Designing a minibinder for tripartite motif-containing protein 2

The target is tripartite motif-containing protein 2 from Pinctada imbricata.

Target sequence: MLVALCSDFTKKITSESYGEIYNINNKGGIIKKYINTEGDKDKLFVNPCRIAQNINLDLCVVDWVDKEFRSRLVVVSVTSKRRFTYTGQPALKKKFSSDDVICDQHGRILLTDDYNNAVHLLSEDGHFLQYLLTEQSTLRRPRCLGLHGDTLWVGCDKSVVRVYKYKDVEN

Starting binder sequence: MQAIILSRRHGEPVLRVQLDARAAVEHREEIQSFYERLRRGEGNAKEILEELVQFVVEIERRQ

The two are predicted to dock like this:
Amino acid sequence: MLVALCSDFTKKITSESYGEIYNINNKGGIIKKYINTEGDKDKLFVNPCRIAQNINLDLCVVDWVDKEFRSRLVVVSVTSKRRFTYTGQPALKKKFSSDDVICDQHGRILLTDDYNNAVHLLSEDGHFLQYLLTEQSTLRRPRCLGLHGDTLWVGCDKSVVRVYKYKDVEN
Amino acid sequence: MQAIILSRRHGEPVLRVQLDARAAVEHREEIQSFYERLRRGEGNAKEILEELVQFVVEIERRQ
């Protein structure tokens, strides 16, 4: 089981805030910590809001880095090393802002982007593949994702749920 | 994967508890109660979180 915390979750986010993730065993003991190592000046996490484990056992963490929810995807290996970060595409018109992450059966990573009304699709190594959904898919303010079979559910603002076909590349 | 996630949004805590669908429905009221205690900001947030961790650990052990 994972426990993800912002250091001051009862207080406002500040420049001193940092995120921590713990792996907990079935007796409540800490097995592993995903925290800054000594000597690192960059925070590993600031304000983690969502976690998914990929089929390759990577942890995919959506991290809010400021008060306006500018986001990054932080991907860490089972050895607690940062593999990569994703901050959106350079051509984005607005800040990348994500509320959810899921992984498919091929290790691809799906991210909401509510400010840009989009769902981003990445490879398991963090390479951008495509916008899976955009405003042309009538998508507005996506906030959460669900994947079951070939059906993708997207939760939007105002309690709207939209349903789309999601097909494996190999099928 | 089971997870407990405490983040901040607009000066308020946001709790997400990731469980399988059956466990999430079965324990919905208890999880909401933990969230309400944390959201009110009263008393010992660390103790509330520790109770929630133990609660989720017990769900996992019974599966």

All structures and binding effects described here are predicted by a model, and none is an experimental result.

1. What do the binder edits L6H and R61K do to the starting design? Prediction: They greatly impair binding. Binder L6, in the first strand, forms backbone hydrogen bonds with target A4 and C6 and rests against L5 and F9. Binder R61, in the second helix, touches target N26. The candidate cannot be placed reliably. Polar histidine may suit the hydrophobic patch poorly, but neither edit is tested alone. The starting design remains the parent.

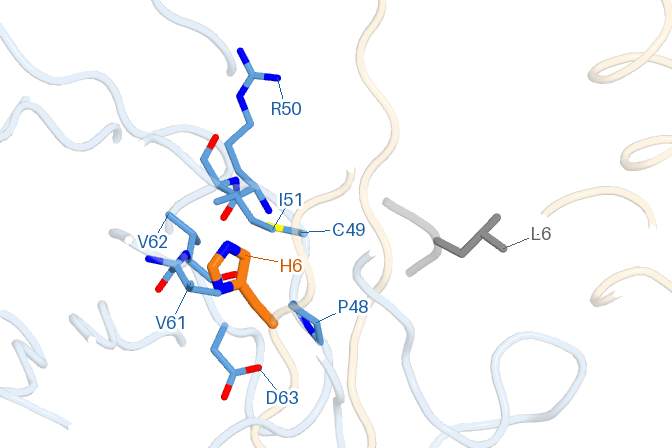
L6H overlaid on the parent's pose, with the old side chain gray, the new one orange and target residues, including P48, C49 and R50, blue. Throughout, dashed lines are the polar contacts of just the one model drawn; a bond that most other predictions lack is treated as absent in the text.

2. How does the binder fare with R8N and H10Y? Prediction: It is far less likely to bind, by the model, and the parent stays. Binder R8, in the first strand, hydrogen-bonds to the backbone of target F9 and K11, while binder loop residue H10 leans on target F69. With no dependable structure for the candidate, the cause is unclear.

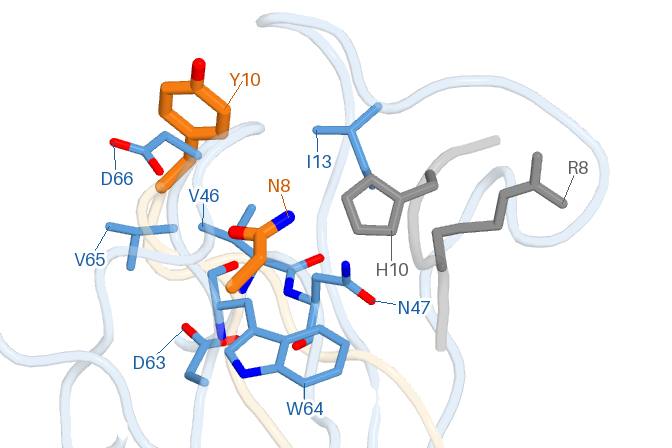
R8N and H10Y superimposed on the parent's pose, with target I13, N47 and W64.

3. What if R8N is paired with A3T? Prediction: The candidate is far inferior by the score and is set aside. Binder A3, early in the first strand, touches target L2. Threonine adds a branch there and asparagine shortens binder position 8, but no reliable pose shows what either does.

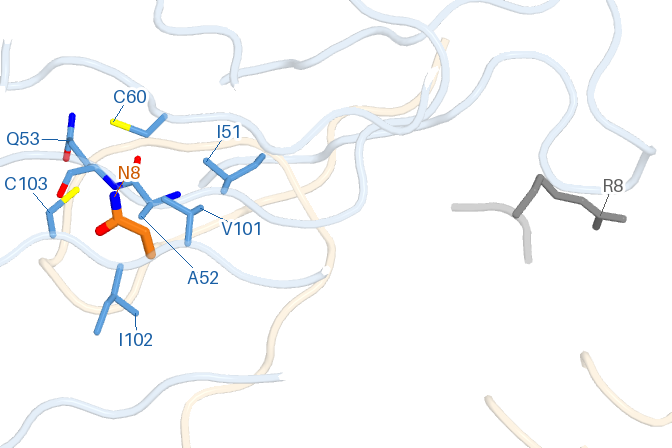
R8N laid over the parent's pose, with target I51, Q53 and V101.

4. What follows from combining A3T, R8N and Q18R? Prediction: Binding is predicted to be greatly impaired, so the parent is unchanged. Binder Q18, in the second strand, lies against target R50 and hydrogen-bonds to the backbone of I51. The new contacts are uncertain. R8N is common to candidates 2 through 4, but never appears alone.

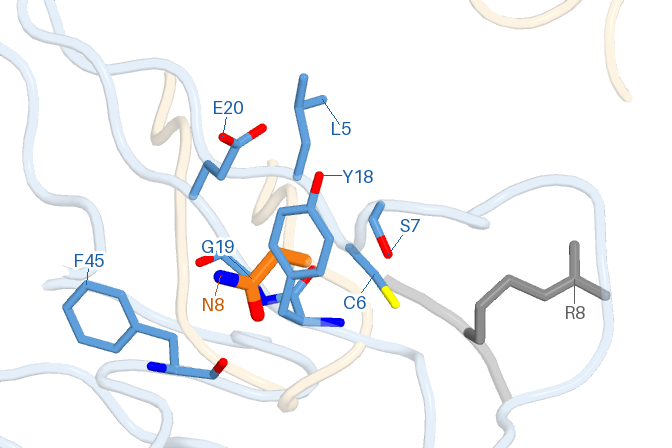
R8N mapped onto the parent's pose, with target L5, C6 and S7.

5. How do Q2N, Q18R and K46R affect the binder? Prediction: They are predicted to improve binding, and this candidate becomes the parent. Binder loop residue N2 keeps the backbone hydrogen bond to target L2 and adds contact with target M1. Binder R18 still bonds to the backbone of target I51 but gives up the packing against R50. In the second helix, binder R46 grazes target L5, S7 and E20, whereas lysine had no steady partner.

Elsewhere, binder V53 shifts from target M1 to V3, binder V57 reaches target G28, and binder R8 meets target D8. A slightly broader fit may explain the gain, which belongs to the edits as a group.

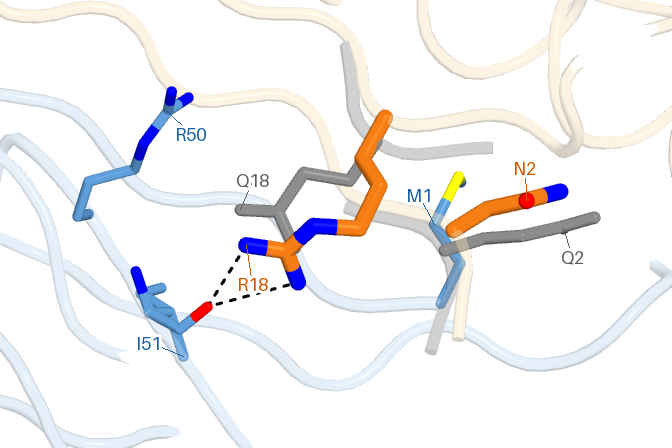
Q2N and Q18R with target M1, R50 and I51.

6. What is the effect of M1L, G11Y and P13A? Prediction: By the model, binding becomes far less likely, and the edits are dropped. Binder M1 touches target L2, while binder G11 and P13, where a loop enters the second strand, brush target T10 and F9, respectively. The candidate has no trustworthy pose. Replacing glycine and proline might disturb the turn between the strands.

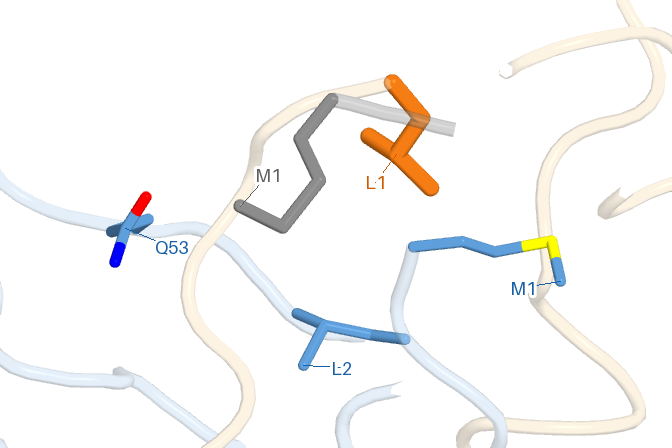
M1L overlaid on the parent's pose, with target M1, L2 and Q53.

7. How does a candidate with L6D, R8H and A45V compare? Prediction: It is far inferior by the score, and the parent stands. Binder L6, R8 and the helical A45 all contact target F9. A charge at position 6 or extra bulk at 45 could disrupt the packing around that ring, though no reliable structure confirms this.

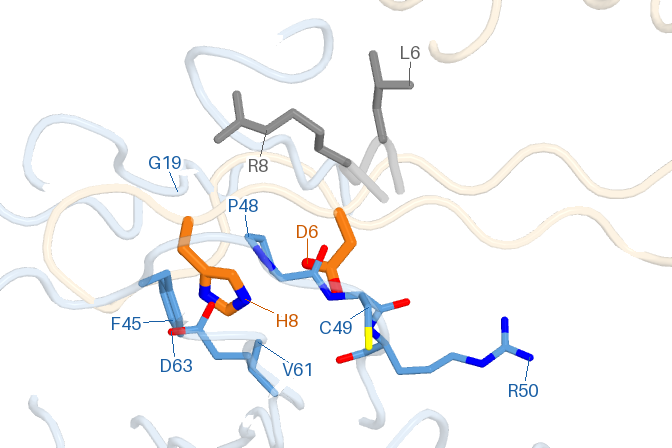
R8H and L6D placed on the parent's pose, with target F45, P48 and R50.

8. What happens with A3T, H10Y and E12R? Prediction: The candidate is more likely to bind, by the model, and becomes the parent. Binder T3 keeps the contact with target L2, and binder Y10 keeps that with target F69, where a larger aromatic ring may fit better. In the second strand, binder E12 skimmed target F9, while R12 has no steady partner.

Binder M1 gains contact with target M1, and binder R16 gains a hydrogen bond to the backbone of target D99. However, binder R8 leaves target T10, and binder R18 nears the like-charged target R50. These mixed changes single out no edit.

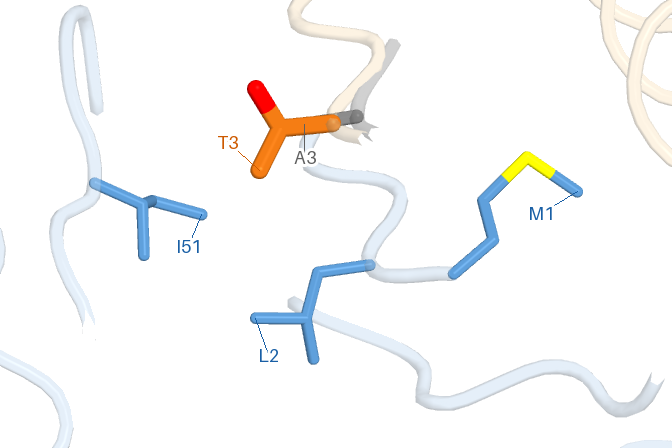
A3T with target M1, L2 and I51.

9. What do S7G and R8N do in the first strand? Prediction: The pair is superior by the score and is carried forward. Binder S7 hydrogen-bonded to the backbone of target P48 and touched C49, whereas G7 only brushes the target. Binder N8 retains arginine's packing on target C6, F9 and I13 and its hydrogen bonds to D8, K11 and N47, but loses those to K12 and S17.

The contacts become sparser, so they do not explain the gain. Every edit from candidates 2 through 4 is now in the parent, which suggests that their effects depend on the surrounding sequence.

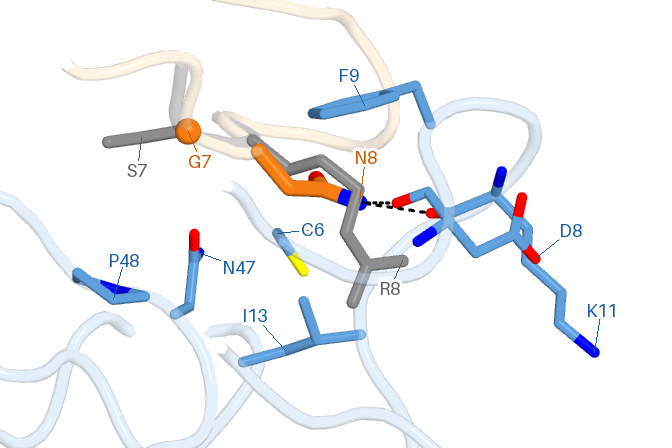
R8N and S7G with target C6, D8, F9, K11, I13, N47 and P48.

10. How do G7V, R18I and V57H fare? Prediction: They are predicted to impair binding severely and are not kept. In this parent, binder R18 forms a salt bridge with target D100, which isoleucine cannot make. Binder V57, in the second helix, rests on target N26, K27 and G28, and binder G7 lies near target N47 and P48. Larger residues could crowd either site, but the candidate's placement is uncertain.

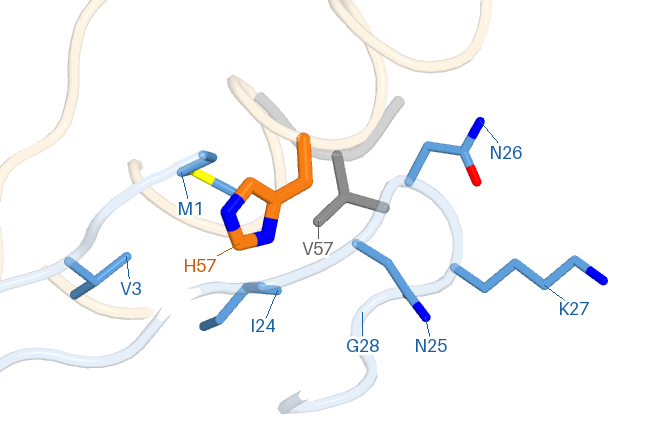
V57H superimposed on the parent's pose, with target N26, K27 and G28.

11. What comes of L6N with N8F? Prediction: The model makes binding far less likely, so the parent is retained. Binder position 6 loses its hydrophobic side chain beside target F9, and phenylalanine cannot reproduce the side-chain hydrogen bonds from binder N8 to the backbone of target D8 and K11. Either loss could explain why no convincing pose emerges.

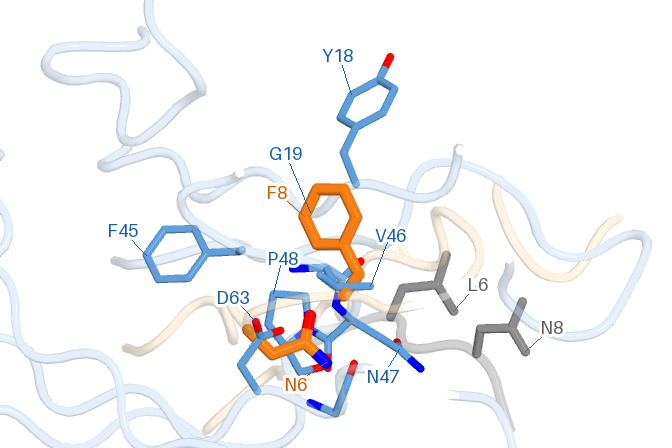
N8F and L6N laid over the parent's pose, with target F45, N47 and W64.

12. What about L6E, N8E and G11N? Prediction: This set is far inferior by the score and is discarded. It puts negative charges where the parent meets target F9 and the acidic D8, and replaces a flexible binder glycine that skirts target residues 9 to 12. Any of these might be costly, but the new contacts cannot be established.

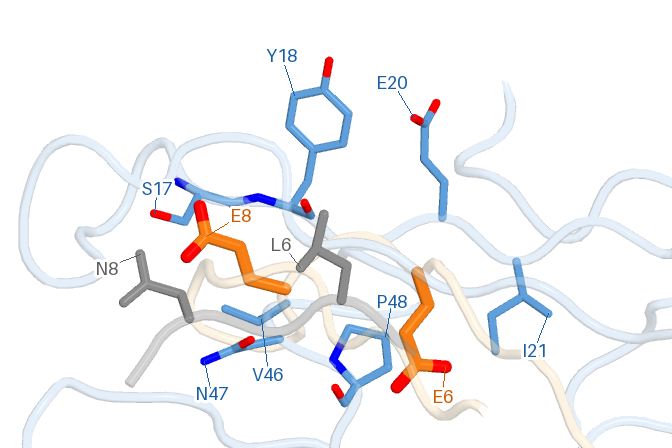
N8E and L6E mapped onto the parent's pose, with target S17, E20 and N47.

13. How does the binder respond to R9E, R16H and R46N? Prediction: Binding is predicted to be greatly impaired, and the arginines stay. Binder R9, in the first strand, lies on target F69 near the like-charged R143. Binder R16 forms a salt bridge with target D99, and binder R46 hydrogen-bonds to the backbone of target S7. Shorter side chains may not reach these partners, although the pose is too uncertain to tell.

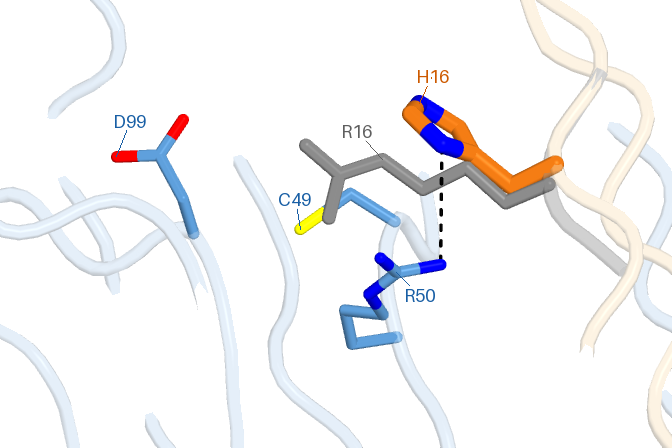
R16H with target C49, R50 and D99.

14. What results from L6K, Y10P and E60A? Prediction: The candidate is far less likely to bind, by the model, and is dropped. Lysine brings charge to the binder position beside target F9, and proline removes the ring that meets target F69. Binder E60, in the second helix, only grazes the target, so the other edits seem likelier causes. No reliable pose tests this.

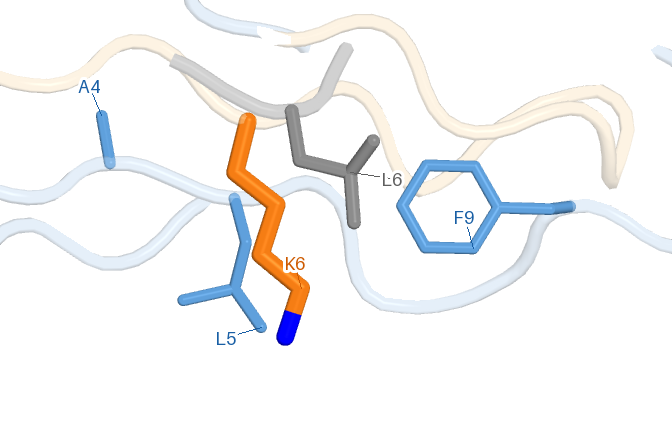
L6K overlaid on the parent's pose, with target A4, L5 and F9.

15. Where do T3I, R16K and R61F leave the design? Prediction: They leave it far inferior by the score, and the parent holds. Binder T3 contacts target L2, and binder R61 brushes target N26. Lysine preserves the charge of binder R16 but perhaps not its hydrogen-bonding geometry at target D99. Without a dependable complex, the cause remains open.

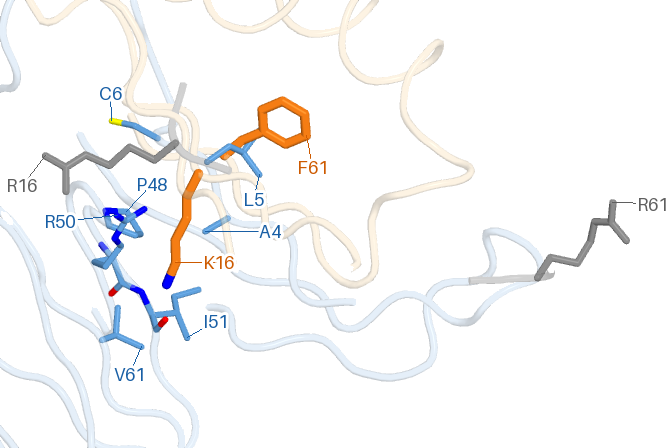
R16K and R61F placed on the parent's pose, with target A4, P48 and R50.

16. What do R9D, R12M and P13L change? Prediction: They are predicted to impair binding sharply and are left behind. Binder R9 rests against target F69, while binder P13 meets target F9 and binder R12 just skims it. Aspartate offers less packing surface, and losing proline may loosen the turn, but the candidate cannot be confidently positioned.

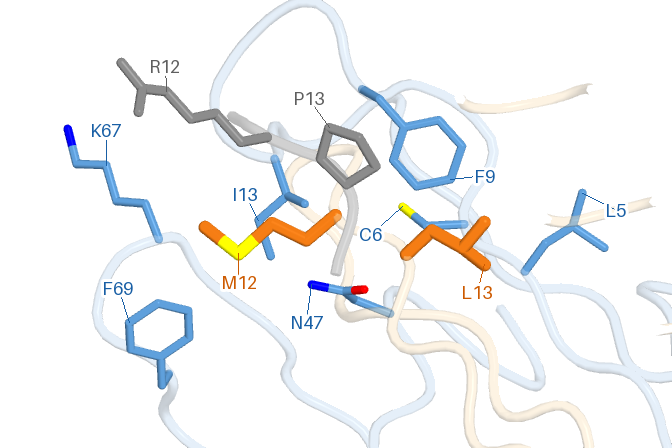
R12M and P13L superimposed on the parent's pose, with target F9, I13 and F69.

17. How does the pair I5V and R16E perform? Prediction: Binding is far less likely, by the model, and neither edit is adopted. In the first strand, the smaller binder V5 still touches target A4 and C49 but no longer reaches R50 and I51. Binder E16 forms a salt bridge with target R50, replacing arginine's contacts with target C49 and D99. Binder N8 also loses contact with target I13. Turning a repulsion into a salt bridge apparently does not make up for these losses.

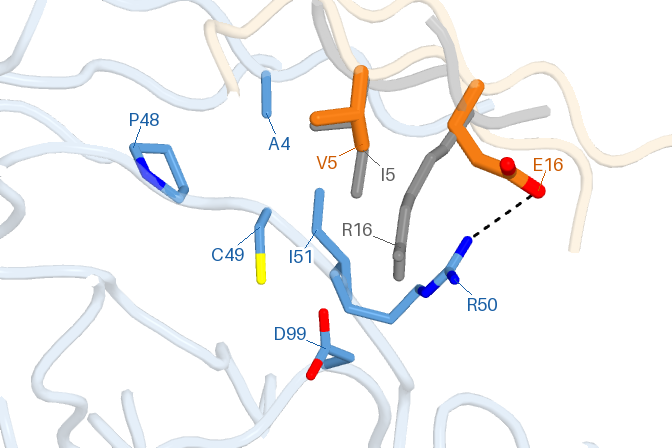
I5V and R16E with target A4, C49, R50, I51 and D99.

18. What is the outcome of R9L, V56L and E60M? Prediction: The candidate is far inferior by the score, and the parent remains. Leucine removes the positive charge of binder R9 near target R143, but also changes the side chain facing target F69. In the second helix, binder V56 sits against target M1, which binder E60 grazes. Added hydrophobic surface may not fit these sites, though no reliable pose shows why.

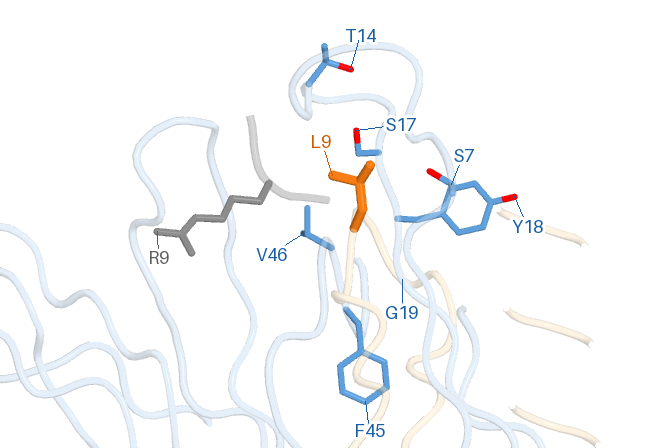
R9L laid over the parent's pose, with target S7, Y18 and F45.

The best design overall is candidate 9, which is far more likely to bind than the starting design, by the model, and has a confidently predicted interface. It carries Q2N, A3T, S7G, R8N, H10Y, E12R, Q18R and K46R.

Final binder sequence: MNTIILGNRYGRPVLRVRLDARAAVEHREEIQSFYERLRRGEGNAREILEELVQFVVEIERRQ

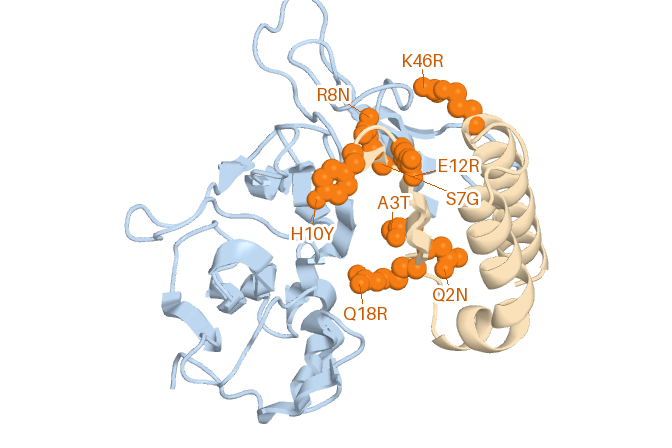
The whole final complex, with the target pale blue, the binder pale orange and side chains that differ from the start as orange spheres.

The predictions favor a binder whose positions 2, 4 and 6 pair through the backbone with target L2, A4 and C6. Hydrophobic side chains accompany this pairing: isoleucine at binder position 5 reaches target I51, and leucine at 6 meets target F9. Binder L49, V53, V56 and V57 add a nonpolar helical face against target M1, V3, L5 and residues 26 to 28.

Around this core, the favored binder combines glycine at 7 with a hydrogen-bonding asparagine at 8. It sets R9 and an aromatic residue at 10 against target F69, and arginines at 16 and 18 against target D99 and D100.

The predictions disfavor combinations that make binder position 6 polar or charged, shorten I5, replace R9, R16 or R18, or alter G11 and P13 around the turn. Because every candidate carries several edits, these preferences are best applied together.